# Mutating a nanobody against an Eggerthellaceae oxidoreductase

The nanobody covered a patch of an Eggerthellaceae oxidoreductase where a short strand met an acidic helix, with a hydrophobic ledge alongside. All structures and binding effects here came from computational prediction, and none was measured.

Target sequence: MDMTKAFLINYDDCFGCHACEVACQMLHDLPVGQYGIKVECVGPWEYGTKKWQYDFVPVYTAQCTQCPERTSAGLLPSCVQHCEAQCLRYGDVDDLAAELDGQQKLILQVPPKPCSGAIA

Starting nanobody: QVQLVESGGGLVQAGGSLRLSCAVSGRTSSVAQMGWFRQAPGKEREFVAGITWRAGRTYVADSAKGRFTISRDNAKNSVYLQMDSLKPEDTALYYCAATPYYYNLEKLRPGLMAYWGQGTQVTVSS

Modelled complex:
């Protein structure tokens, strides 16, 4: 039985280098301004005495294909392979969900499906 | 970095049992999967068993299926290989290995692993 694949994003570790965006763009020949994965800056703002919200958060879009040529050959998706901070993981959703502990800044995302016919 | 130290190897008679241990230290939160590999003299290192660190899902290679069991103890940051019904052909240097990524456990191979232990010798006499 095929298991749903997902990404686990540890944004505790992301420092906003954008290598994941470029790796995806180069592999999939995406034009400038289009992204399979996009790093968003959430913040900065102060919310308490010496308490700040300031994180770089990678988020997958409908343009993410999950790199089927690479993953069918047992290789990592390009964004995962090129993340120097190792903040991205890809695998079965159940395996990744077991890492969710409420202590770390983690996002589990099943990449959205492209909207069929929405652009046509 | 992640450091791995194997123990529990030794000499055992055919049909006997051994339990190998692998202590994991360092940045253990970065480990996604672990595996046991073995290398007999003159042969390539081969996959024996693998485990997803957090979920505990396992796979054992066909050559060892039904005889070997891989398990983990999260409190001790350790992985174990229980080897039963040992045969002389199980004689090899056994390695513990770890990777920060999720692969198909059935297709783990040495080139996918990022961290290696030094190995522990298992010798099965007839």

Numbering runs sequentially along each chain rather than by an antibody scheme. Initially, binder S29, S30 and P100 made backbone hydrogen bonds with target R89. Binder R54 and R57 met the acidic helix and its edge, Y102 lay between strand and helix, and Y101 and Y103 covered the ledge around target L76. Every mutation was made in the binder, and each mutant was compared with the parent sequence, the best design up to that point.

## A32Y and R57Y

For A to Y at position 32 with R to Y at position 57, the model predicted greatly impaired binding. In CDR1, A32 had grazed target R89; in CDR2, R57 had formed salt bridges with target D92 and D95. The mutant could not be placed reliably, perhaps because of added bulk, lost charge or both.

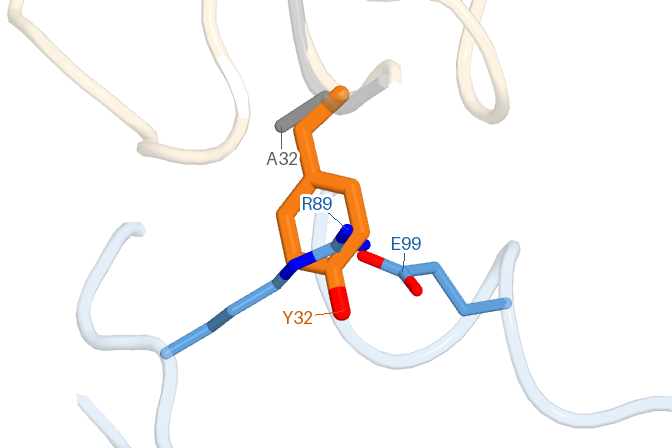
A32Y laid onto the parent's pose near target R89 and E99, with the old side chain gray, the new one orange and target residues blue. Only one of the repeated predictions is pictured each time, with dashes for its possible hydrogen bonds; the text follows the consensus of the predictions, so the two can differ.

## R27K and T52R

The mutant with R to K at position 27 and T to R at position 52 had sharply diminished predicted binding. Binder R27 had brushed target Q86, and T52 target D95. Arginine might seem suited to an aspartate, but no dependable pose emerged; its length may have crowded the site.

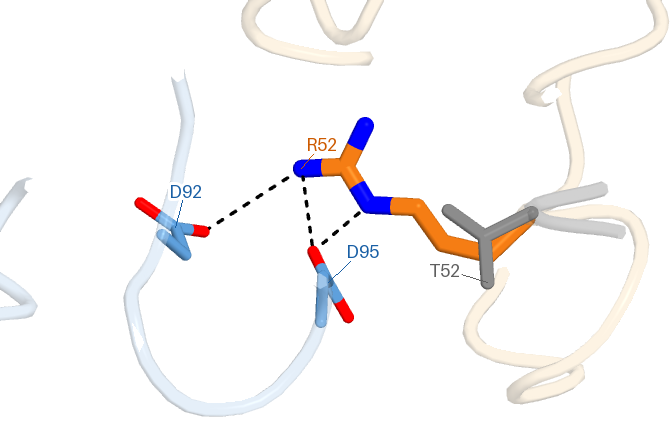
T52R beside target D92 and D95.

## R27K and E106K

The computed effect of R to K at position 27 with E to K at position 106 was about neutral. The light contact with target Q86 disappeared, while CDR3 position 106 had no steady contact before or after. Both positions appeared peripheral, and the parent was retained.

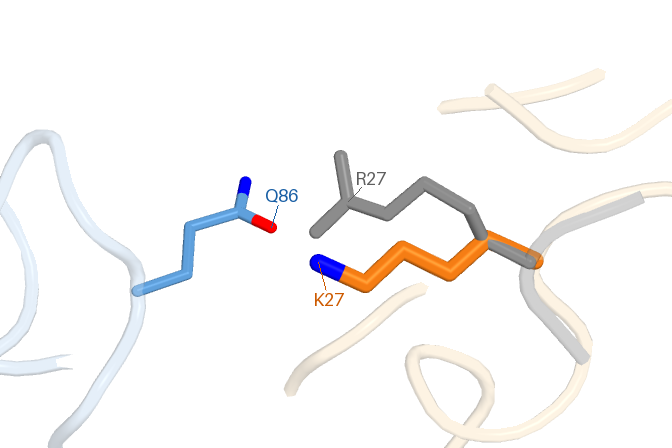
R27K near target Q86.

## S30H and Y103A

After S to H at position 30 and Y to A at position 103, the modelled interface was plausibly far less stable. Binder S30 had bonded to target R89, and Y103 had rested against target L76. Histidine added bulk by the strand while alanine removed a ring, and either could explain the uncertain pose.

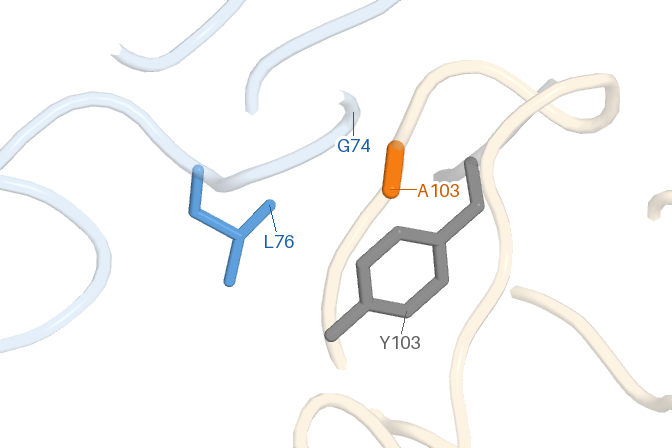
Y103A beside target G74 and L76.

## A32P and R57K

Model output for A to P at position 32 with R to K at position 57 indicated severely impaired binding, without a trustworthy pose. Lysine kept the charge but lacked the broad guanidinium group that had engaged target D92 and D95. Proline could equally have distorted CDR1 near target R89.

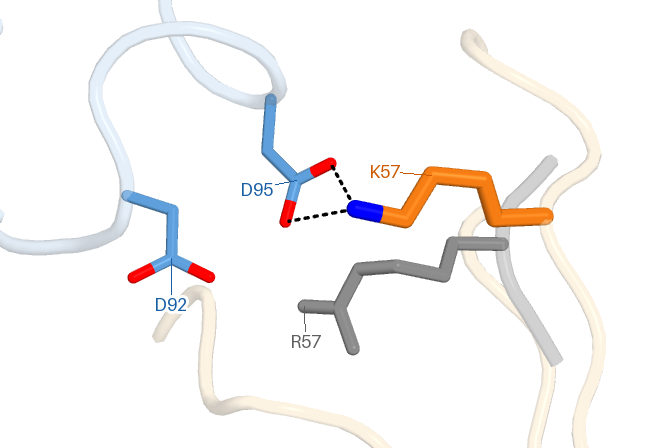
R57K beside target D92 and D95.

## S30N and Y102A

With S to N at position 30 and Y to A at position 102, predicted binding was greatly diminished. Binder Y102 had packed against target R89, D95, L96 and E99 and hydrogen-bonded to E99, a role alanine could hardly fill. No reliable complex formed, although disturbing the bond from S30 to target R89 may also have contributed.

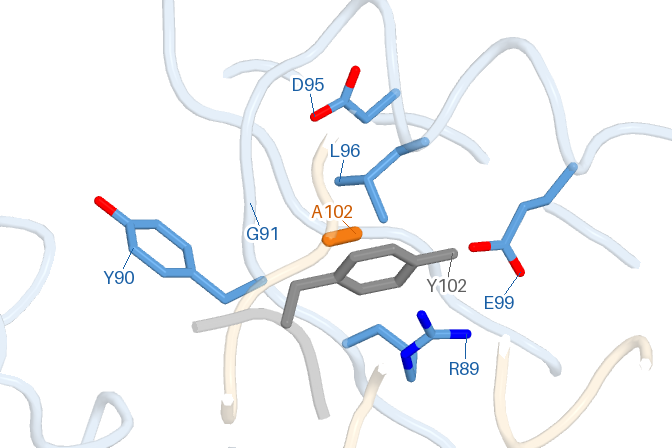
Y102A among target R89, D95, L96 and E99.

## A55Y and Y102K

The predicted effect of A to Y at position 55 with Y to K at position 102 was strongly negative. Binder A55 had lightly touched target D95 and A98, perhaps leaving little room for a ring. Lysine could in principle pair with target E99, but lacked the flat packing face of Y102. The pose was unresolved.

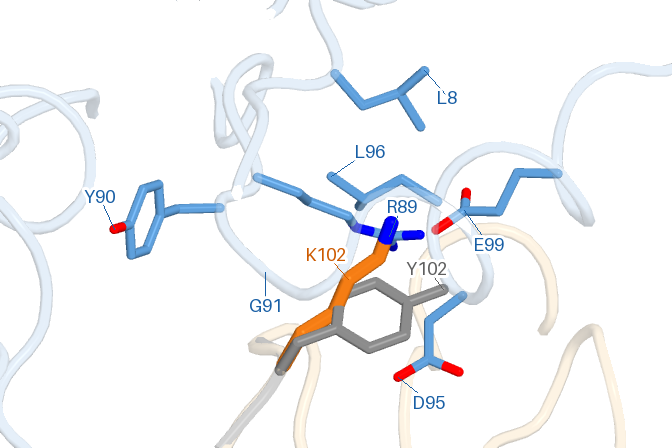
Y102K laid onto the parent's pose near target R89, D95, L96 and E99.

## R27K and N104D

After R to K at position 27 and N to D at position 104, the computed interface was plausibly more stable. Position 27 traded a faint contact with target Q86 for one with target D13, an acidic partner suited to lysine. Position 104 made no steady contact in either form. The earlier neutral mutant containing K27 hinted that D104 mattered, but neither mutation was tested alone. This mutant became the parent sequence.

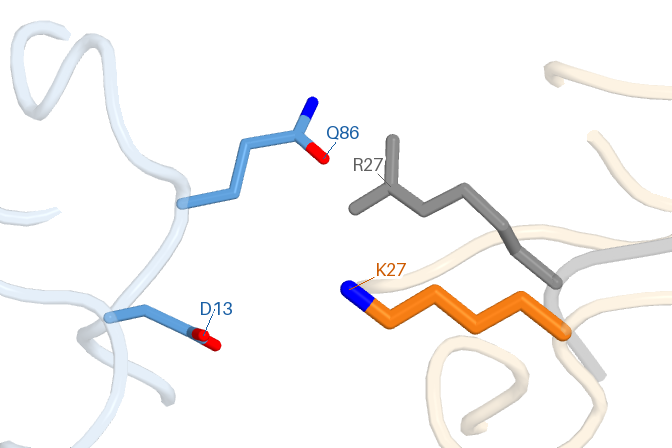
R27K near target D13 and Q86.

## A55Y and Y102K in the new parent

For A to Y at position 55 with Y to K at position 102, the model again predicted badly impaired binding. In this parent, A55 packed against target D95, and Y102 kept its contacts between strand and helix. The mutant had no credible pose, consistent with crowding at one site or lost packing at the other.

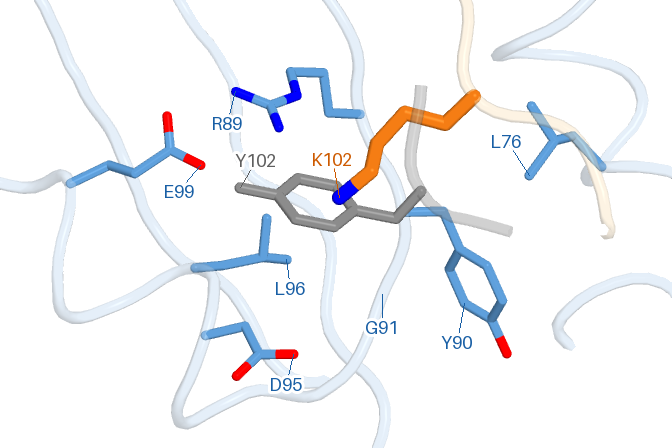
Y102K among target R89, D95, L96 and E99.

## V31Y and Y103N

The mutant with V to Y at position 31 and Y to N at position 103 had much weaker predicted binding and could not be positioned confidently. A large ring replaced the valine skimming target R89, while a small polar amide replaced the ring on target L76. Either may have fitted poorly.

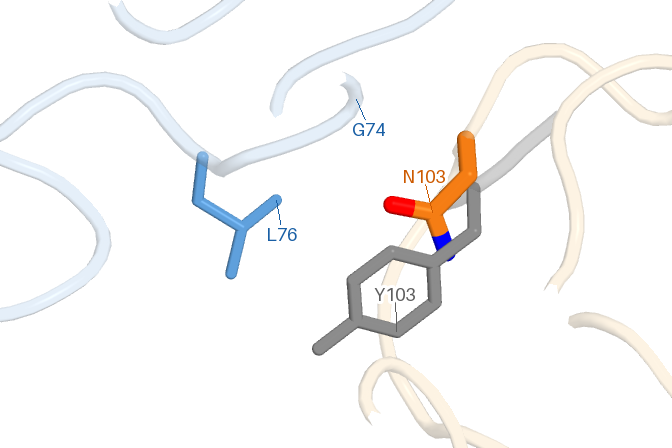
Y103N beside target G74 and L76.

## V31D

The modelled effect of V to D at position 31 was strongly negative. Binder V31 had only grazed target R89, yet this mutation alone left no convincing pose, despite offering an opposite charge. The hydrophobic side chain may have helped hold CDR1 in shape.

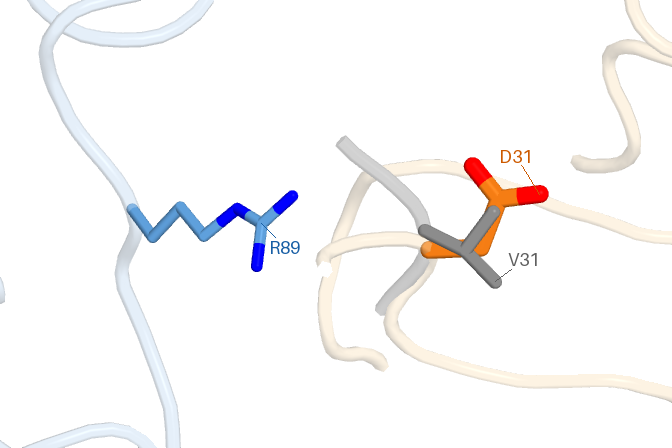
V31D near target R89.

## S30T

After S to T at position 30, the predicted interface was plausibly less stable. Binder T30 kept the backbone hydrogen bond to target R89, and T52 gained packing against target D95, but binder S29 lost its bond to R89. The extra methyl group may have shifted the loop.

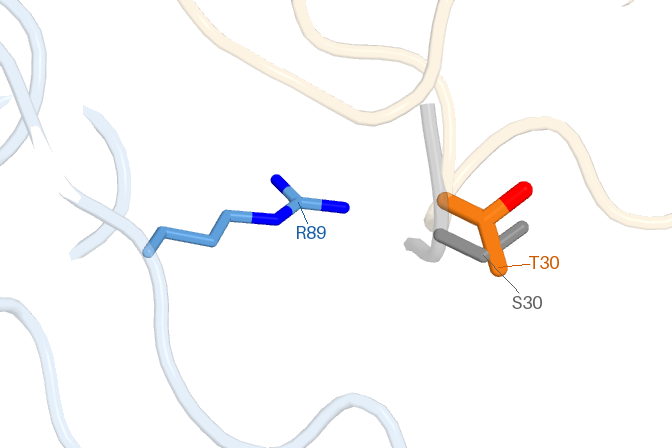
S30T beside target R89.

## R54L and Y103L

Model output for R to L at position 54 with Y to L at position 103 pointed to heavily impaired binding, with no settled pose. Binder R54 had lain against target A98 and E99, and Y103 against target L76. Leucine remained able to pack, but may have lacked the reach and charge of the former or the breadth of the latter.

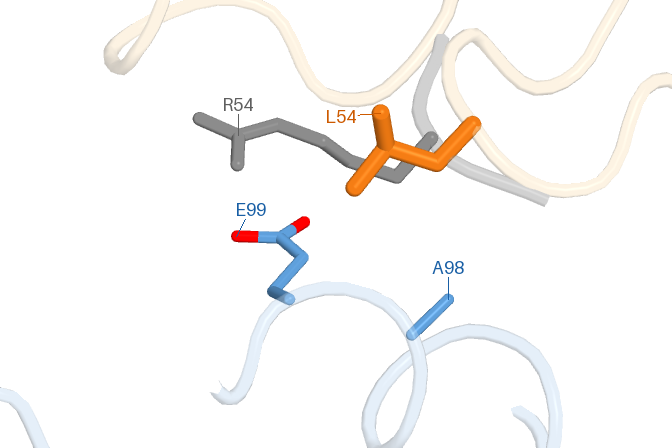
R54L beside target A98 and E99.

## T58S

The mutant with T to S at position 58 had enhanced predicted binding and became the parent sequence. Neither side chain touched the target steadily, so the contacts did not explain the gain. An indirect effect on neighboring binder R57 was possible.

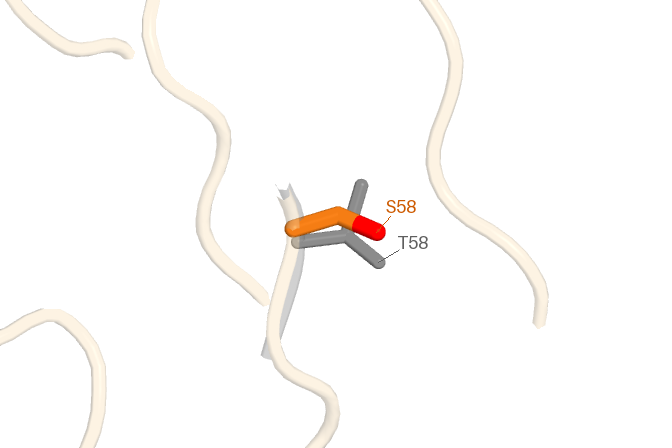
T58S, with no target residue close enough to be drawn.

## R57M and P100H

The computed effect of R to M at position 57 with P to H at position 100 was strongly negative, and the pose became uncertain. Methionine could not form salt bridges with target D92 and D95. Histidine removed the proline ring that may have oriented the CDR3 backbone for its hydrogen bond to target R89.

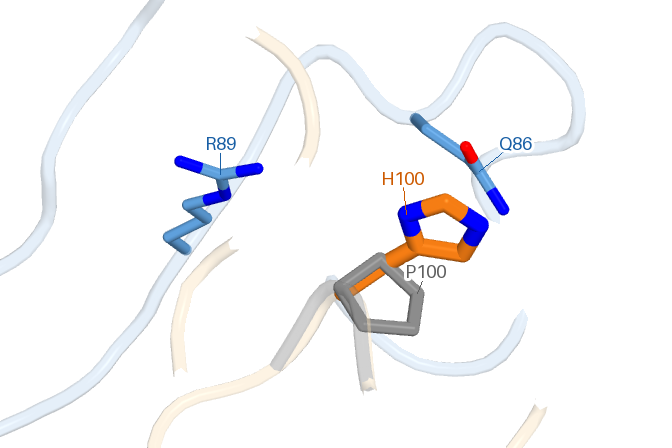
P100H laid onto the parent's pose near target Q86 and R89.

## V31I and T52I

After V to I at position 31 and T to I at position 52, the modelled interface was plausibly more stable. Binder I31 still only skimmed target R89, whereas I52 packed against target D95, which threonine had merely brushed. Modest hydrophobic growth may have filled spare space, though the two contributions were not separated. Both mutations were kept.

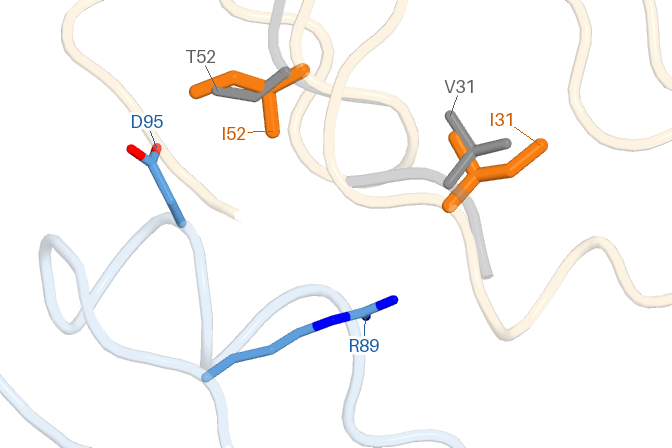
V31I and T52I near target R89 and D95.

## What the predictions favored

That mutant was the best design overall, with a confidently modelled interface and far better predicted binding than the start. It carried K27, I31, I52, S58 and D104, and its K27 formed a salt bridge with target D13.

Final nanobody: QVQLVESGGGLVQAGGSLRLSCAVSGKTSSIAQMGWFRQAPGKEREFVAGIIWRAGRSYVADSAKGRFTISRDNAKNSVYLQMDSLKPEDTALYYCAATPYYYDLEKLRPGLMAYWGQGTQVTVSS

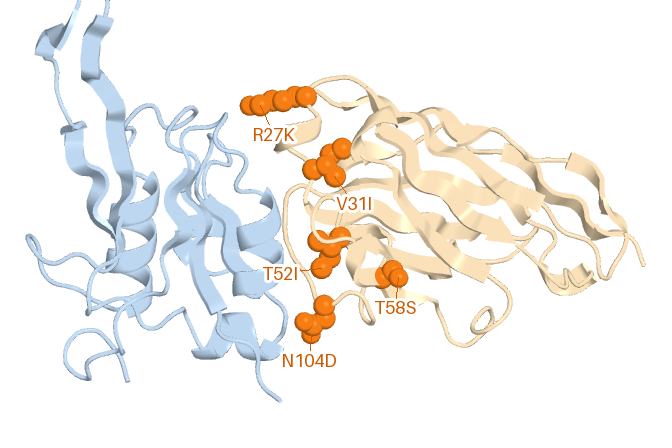
The final complex, with the target pale blue, the binder pale orange and side chains that differ from the start as orange spheres.

The predictions favored backbone hydrogen bonds from binder S29, S30 and P100 to target R89, with serine preferred over threonine at position 30. They favored arginine at binder position 57 for target D92 and D95, and at position 54 along target A98 and E99. Tyrosines carried the main packing: Y102 between strand and helix, Y101 on target L76 and V80, and Y103 on L76. Around this core, the best design had branched hydrophobic residues at positions 31 and 52 and a small alanine at 55.

The mutations to avoid were aspartate at position 31 and, less certainly because they came in pairs, much larger side chains at positions 30, 31, 32, 52 and 55 or replacements of R54, R57, P100, Y102 and Y103. A complementary charge was not enough by itself: the modelled surface appeared to need a fitting shape as well.